# Side-chain choices for a nanobody against D-alanine--poly(phosphoribitol) ligase subunit 2

The target is D-alanine--poly(phosphoribitol) ligase subunit 2 from Bacteroidota.

Target sequence: MEIKDFLKNEIKNLSFREVDDNESIIKSKLLDSISTVELIVAIEEYIGKKIPQHLIVEENFDTIENIVETIKKVEP

Starting nanobody, numbered sequentially along the chain: EVQLVESGGGLVQPGRSLTLSCAASGFLSDIDVVGWYRQAPGKQRELVAAIEDDKTRYADSVKGRFTISRDNAKNSIYLQMNSLRPEDTALYYCAAFPYKPLQLYWGQGTQVTVSS

Structure prediction before any mutation:
């Protein structure tokens, strides 16, 4: 599976920085609000499913590892 | 919860203009990011324009032709589309993205078809 590579590429395109799997991207303000929304939309397009609103919270998207765990809750 | 209703789509000839409107329920001033996305058949949904306060972002393909604006007093979001091209044909979605808590709200979409 290429999910972590996909995420690293999207974050690099949005922020012009490479990040580690546990590096903060939202709380650190590496991504601004518009870029954060674009990342979430890109994730939904990648997985082919909408992420339920109750899972769309900052702590679920603040690192690559957080996002991977969140996606597992969407994809049984 | 925020509900979004788009209007203003239709069939137009290339080179013409359209203004899309989006009526939001509740107070738009409480929403950090608002924008327009579009999706053509068989393609991924793409950002067209977004606005947060005075900061705007446009897709490269629409820069100089499209203008996003918001009117918080009228709870409305607008997209002025000038010099329309056949490749602008898509379902256009109004979107609202409050940042705290982060949530995504989408409208139903309004169809824009640019064809001679």

All structures and binding outcomes here come from computation, not from measurement.

## CDR3 and CDR2 along the target's Ser33 to Glu38 stretch

What does R57G+F97K+Y99W+Y105R do to the starting design? Binder Arg57 forms salt bridges with target Asp32 and Glu38, hydrogen-bonds to Ser35 and rests against Ile34. In CDR3, Phe97 covers target Val37, Tyr99 meets Ser33 and Thr36, and Tyr105 grazes Gln53.

Prediction: Predicted affinity decreases sharply, and no reliable binding pose emerges. Removing salt bridges while placing a charge beside a hydrophobic valine could explain this, but the four changes cannot be separated.

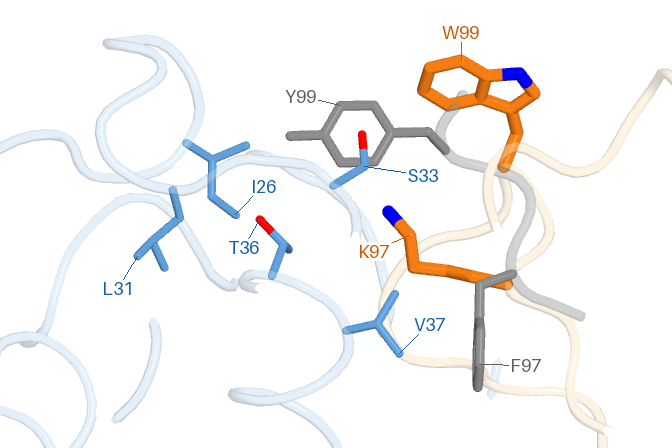
F97K+Y99W laid onto the earlier pose near target Ser33, Thr36 and Val37, with old side chains gray, new ones orange and target residues blue. In every panel, a dashed line is a polar contact in that particular model; the description keeps to bonds found in a majority of the models.

How does F97L+L104Y fare? Binder Phe97 lies against target Val37, while the Leu104 backbone hydrogen-bonds to target Gln53.

Prediction: This variant comes out far behind the start in the prediction, with no dependable placement on the target. Tyrosine may be too bulky at 104, although neither change is tested alone.

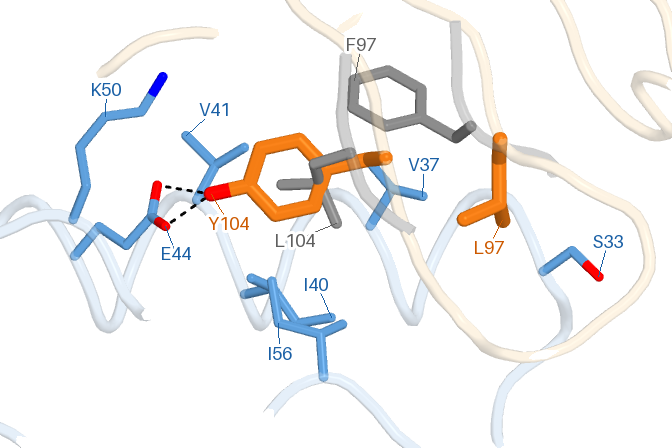
F97L+L104Y near target Val37, Ile40, Val41 and Ile56.

What follows from Y99L alone, which replaces the ring lying against target Ser33 and Thr36?

Prediction: Predicted affinity increases, making this the best design so far. Leu99 keeps the contact with target Ser33. The backbone hydrogen bond to target Gln53 moves from binder Leu104 to Leu102, and binder Gln103 now leans on Gln53 too. The smaller side chain may let CDR3 settle more comfortably.

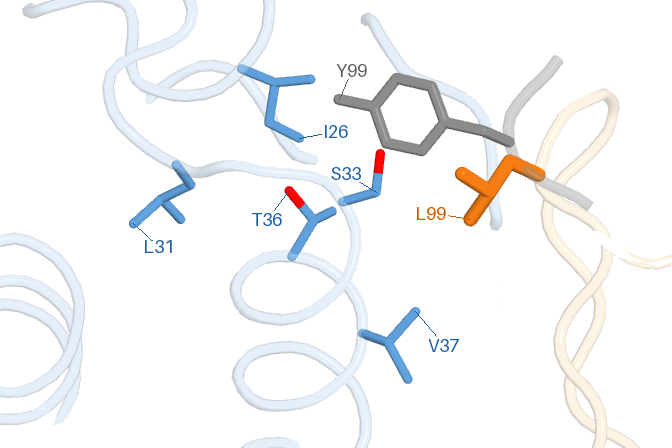
Y99L beside target Ser33, Thr36 and Val37.

With Leu99 carried forward, what does R57G do? Binder Arg57 reaches target Asp32, Ile34, Ser35 and Glu38.

Prediction: The variant comes out behind in the prediction. Gly57 only brushes target Ile34, and the salt bridges and hydrogen bond disappear. This isolated change suggests that a long, positive side chain suits the acidic surface here.

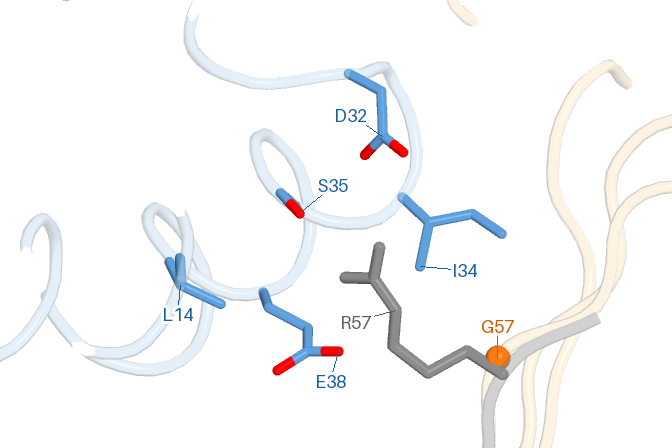
R57G facing target Asp32, Ile34, Ser35 and Glu38.

## The loops around target Ser33, Ile34 and Gln53

Where does V33F+Q103A land? Val33 in CDR1 sits against target Ser33 and Ile34, and Gln103 in CDR3 against target Gln53.

Prediction: Predicted affinity decreases greatly relative to the Y99L design. The complex cannot be modelled with confidence, so contacts offer no explanation. One possibility is that the new ring crowds its neighbours.

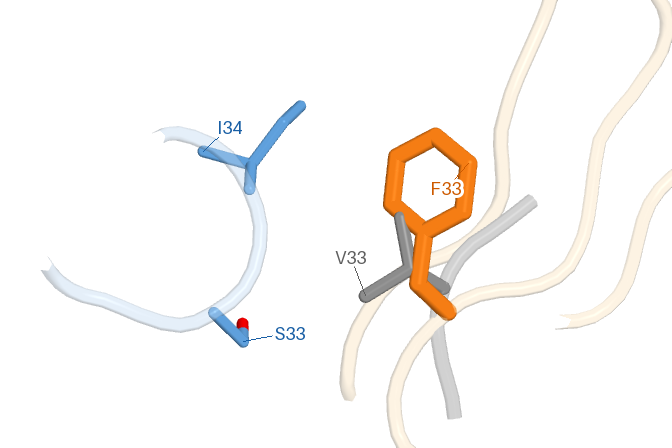
V33F next to target Ser33 and Ile34.

What is the effect of E52L+L99T? Binder Glu52 hydrogen-bonds to target Ser33 and touches Ile34, while binder Leu99 also meets that serine.

Prediction: The pair comes out behind in the prediction. Leu52 touches both target residues but cannot supply the hydrogen bond, and Thr99 hardly reaches the serine. Elsewhere, binder Gln44 meets target Glu45, and binder Arg45 approaches the similarly charged target Lys50. A looser hold on Ser33 is a plausible cause.

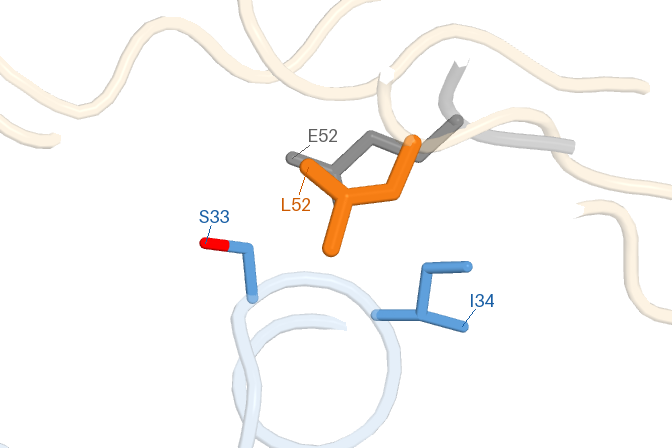
E52L beside target Ser33 and Ile34.

How does L99G+L102T compare? Binder Leu99 contacts target Ser33. Binder Leu102 nestles against target Ile40 and Ile56, with its backbone bonded to Gln53.

Prediction: Predicted affinity decreases steeply, and the model finds no trustworthy pose. Losing two leucines probably removes useful nonpolar surface, and glycine may also make CDR3 too flexible.

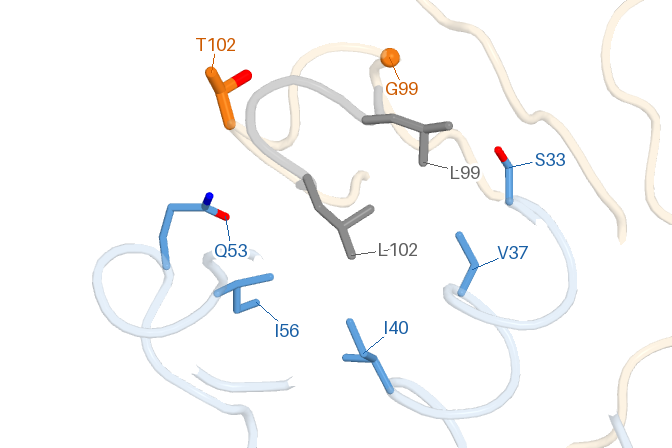
L99G+L102T laid onto the earlier pose near target Ser33, Ile40, Gln53 and Ile56.

What happens with F97W, which enlarges the binder's ring over target Val37?

Prediction: It comes out behind the Y99L design in the prediction. Trp97 retains that contact and adds a hydrogen bond to the target Ser33 backbone. However, binder Glu52 leaves target Ile34, binder Arg45 nears target Lys50, and the bond to target Gln53 returns to binder Leu104. The larger ring seems to shift the interface at a cost the new bond does not repay.

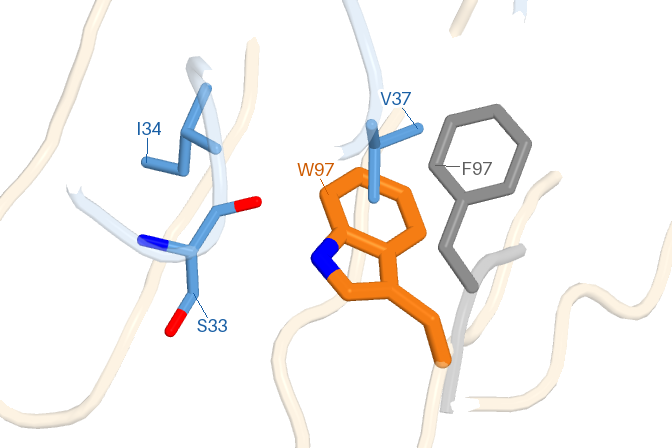
F97W among target Ser33, Ile34 and Val37.

## Target Asp32, Glu38 and the nonpolar surface between them

What does R57S+L104I bring? Binder Arg57 pairs with target Asp32 and Glu38 and also contacts Ile34 and Ser35. Binder Leu104 rests on target Ile40.

Prediction: Predicted affinity decreases, so Y99L remains the only change retained. Ser57 keeps just the contact with target Ile34, and Ile104 merely skims Ile40 and nearby target residues. The lost salt bridges probably matter, as with glycine, though poorer packing at 104 may contribute.

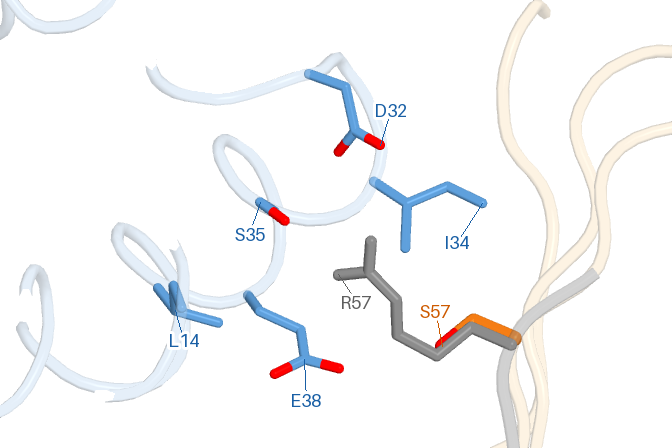
R57S facing target Asp32, Ile34, Ser35 and Glu38.

How does the design respond to V33F+E52N+K55R+F97L? Binder Val33 and Glu52 both contact target Ser33 and Ile34. Binder Lys55 pairs with target Asp32 and touches Ile34, and Phe97 covers target Val37.

Prediction: The variant comes out ahead in the prediction, and all four changes are kept. Phe33 extends to target Val37, Asn52 hydrogen-bonds to target Asp32 and Ser33, Arg55 adds a bond to target Ser35, and Leu97 touches target Ser33 and Val37. Binder Arg57 gives up target Asp32 and Ser35, while the binder's own Asp32 bonds to target Ser33.

V33F and F97L each appear earlier in variants that fall far behind. A larger residue at 33 may need a smaller one at 97, since both reach target Val37, but no variant isolates that pairing.

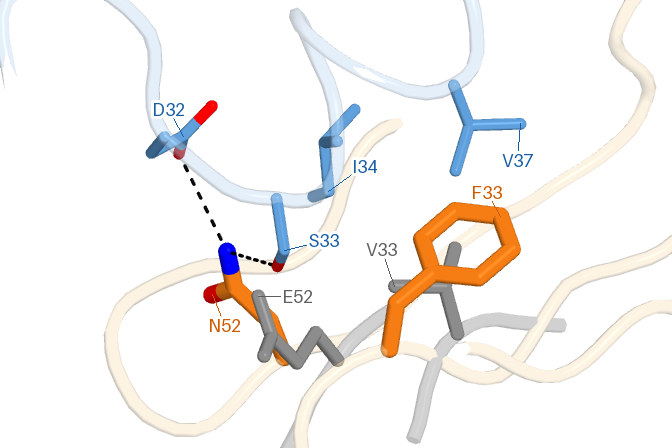
V33F+E52N near target Asp32, Ser33, Ile34 and Val37.

What comes of D32G+R55L? Binder Asp32 hydrogen-bonds to target Ser33. Binder Arg55 forms a salt bridge with target Asp32 and contacts Ile34 and Ser35.

Prediction: Predicted affinity decreases. Gly32 still bonds to target Ser33 through the backbone, but Leu55 makes no lasting contact, and binder Asn52 loses its bond to target Asp32. The thinner polar network may account for the decline.

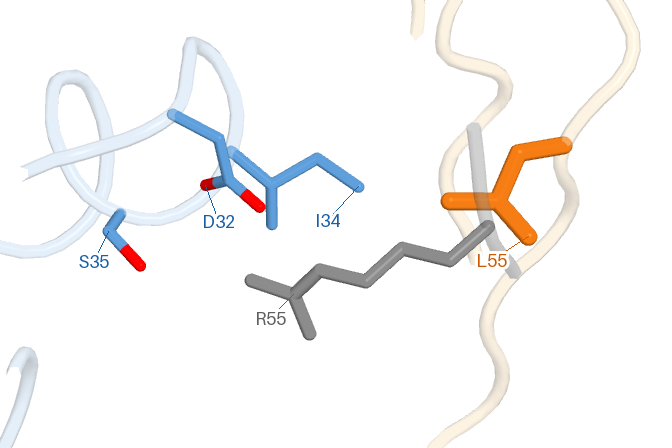
R55L near target Asp32, Ile34 and Ser35.

Which way does R57K+Q103A move the design? Binder Arg57 now pairs only with target Glu38, and Gln103 lightly brushes target Gln53 and Ile56.

Prediction: Predicted affinity increases, and both changes join the best design so far. Lys57 preserves the salt bridge and also lies along target Ile34, although binder Tyr37 loses its hydrogen bond to target Glu38. Ala103 stays at the margin. The added packing may help, but either change could be responsible.

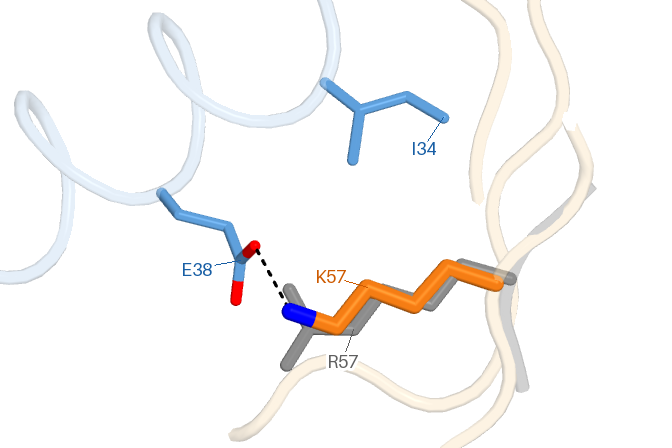
R57K beside target Ile34 and Glu38.

What about K57D+L97H? Binder Lys57 engages target Ile34 and Glu38, and Leu97 sits on target Ser33 and Val37.

Prediction: This pair comes out far behind in the prediction. Asp57 loses the salt bridge and scarcely reaches target Ile34, while His97 keeps the same partners as leucine. An acid near target Glu38 and a polar ring against Val37 are both likely liabilities.

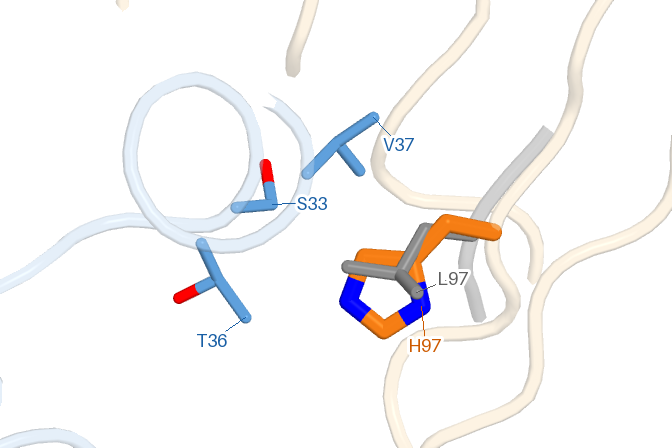
L97H against target Ser33, Thr36 and Val37.

## Target Ile34 and the patch around Ile56

What does A50K+L104S do? Binder Ala50 sits against target Ile34. Binder Leu104 spans target Val37, Ile40 and Ile56, with a backbone hydrogen bond to Gln53.

Prediction: Predicted affinity decreases sharply, leaving no convincing bound arrangement. Lysine probably fits poorly in the alanine's nonpolar space, and serine is unlikely to cover the hydrophobic patch as leucine does.

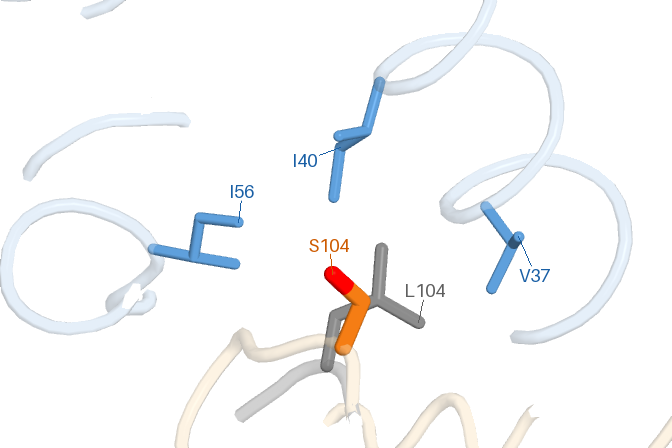
L104S laid onto the earlier pose near target Val37, Ile40 and Ile56.

How does D32N+A50I turn out? Binder Asp32 hydrogen-bonds to target Ser33, and the Ala50 methyl group meets target Ile34.

Prediction: It comes out far behind in the prediction. Asn32 loses the hydrogen bond. Ile50 still touches target Ile34, but framework Arg45 loses its contact with target Val41 and its salt bridge to Glu45. Extra bulk at 50 may tilt the binder away, though the missing bond could also matter.

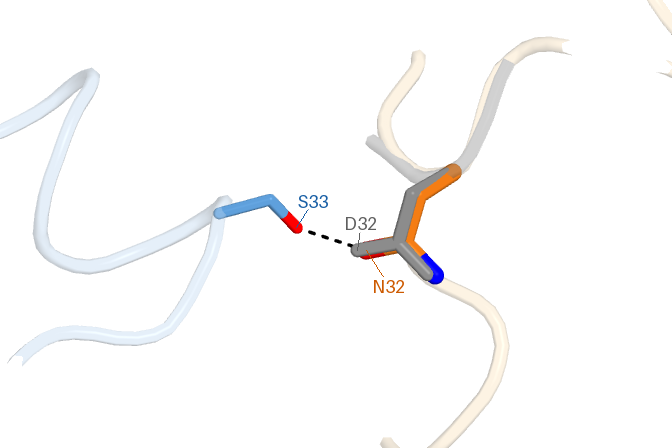
The binder's D32N beside target Ser33.

## CDR1 over target Ser33, Ile34 and Val37

What results from F33N+L102G? Binder Phe33 covers target Ser33, Ile34 and Val37, and Leu102 now lies against target Val57 and Glu58.

Prediction: Predicted affinity decreases. Asn33 gains a hydrogen bond to the target Ser33 backbone but no longer reaches Val37, and Gly102 only grazes target Ile56. The new bond apparently cannot make up for the lost packing.

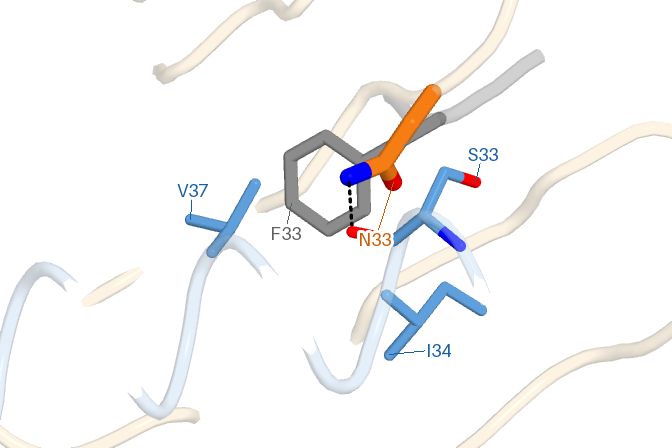
F33N near target Ser33, Ile34 and Val37.

How does F33M+R55E fare? Binder Phe33 spans target Ser33, Ile34 and Val37, while Arg55 pairs with target Asp32 and contacts Ile34 and Ser35.

Prediction: The variant comes out ahead in the prediction and becomes the best design so far. Met33 keeps the ring's partners. Glu55 touches target Ile34 but sits near the like-charged target Asp32, and binder Asp32 and Asn52 each lose a hydrogen bond. Meanwhile, binder Tyr37 bonds to target Glu38 again, and binder Leu99 and Leu102 regain target Ser33 and Ile56, respectively. Flexible methionine may allow a fit that outweighs the repulsion, but the contacts only partly explain the result.

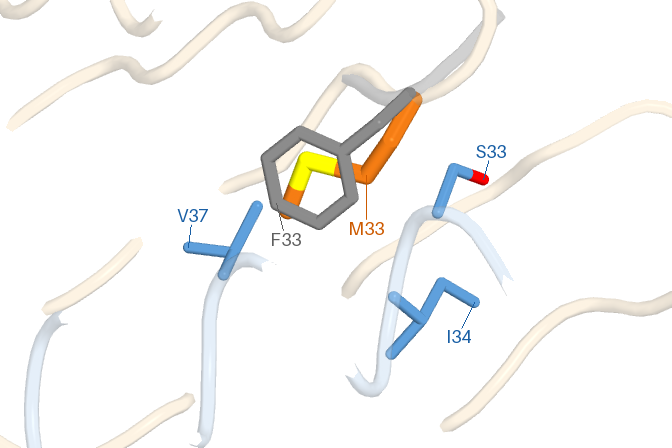
F33M against target Ser33, Ile34 and Val37.

What does M33F do with Glu55 left in place? Binder Met33 lies across target Ser33, Ile34 and Val37.

Prediction: Predicted affinity decreases. Phe33 touches the same residues and binder Asp32 recovers its hydrogen bond, but Leu97 loses target Thr36 and Leu102 loses target Ile56. This single change shows that the prediction prefers methionine in this setting, perhaps because the rigid ring hinders CDR3 packing.

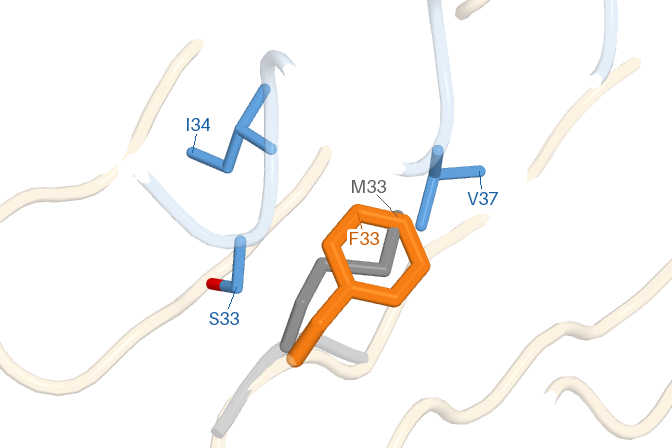
M33F against target Ser33, Ile34 and Val37.

## The whole interface

The best design overall carries V33M+E52N+K55E+R57K+F97L+Y99L+Q103A. It comes out far ahead of the start in the prediction, with a confidently modelled interface.

Final sequence: EVQLVESGGGLVQPGRSLTLSCAASGFLSDIDMVGWYRQAPGKQRELVAAINDDETKYADSVKGRFTISRDNAKNSIYLQMNSLRPEDTALYYCAALPLKPLALYWGQGTQVTVSS

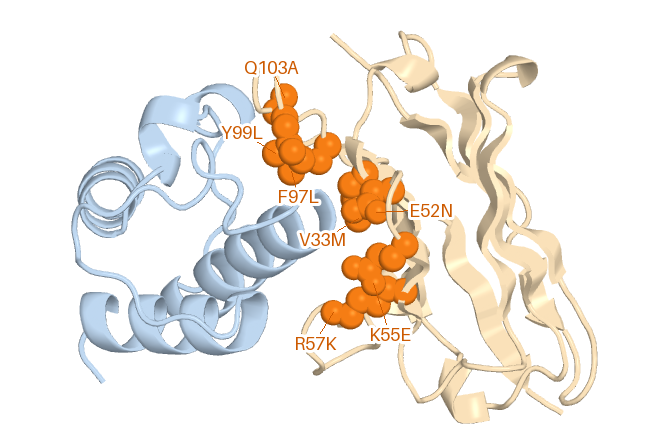
The final complex, with the target pale blue, the binder pale orange and side chains that differ from the start shown as orange spheres.

The predictions favor a binder that surrounds target Ser33, Ile34 and Val37 with moderately sized nonpolar side chains: methionine at 33, leucines at 97 and 99, and a small alanine at 50. Methionine at 33 and leucine at 99 have direct support from single changes. Binder Leu102 and Leu104 extend the packing toward target Ile40 and Ile56, while framework Tyr37, Arg45 and Trp106 gather around target Val41.

In CDR2, the favored designs have a hydrogen-bonding side chain at 52 for target Ser33 and a long, positive one at 57, although the final model shows Lys57 only against target Ile34. A salt bridge from 55 appears dispensable, but nothing shows that glutamate itself helps there.

The predictions disfavor glycine at 57 and tryptophan at 97. With less certainty, because these changes come in combinations, they also argue against serine or aspartate at 57, bulk at 50, polar or charged residues at 97, and small replacements for the leucines at 99, 102 and 104.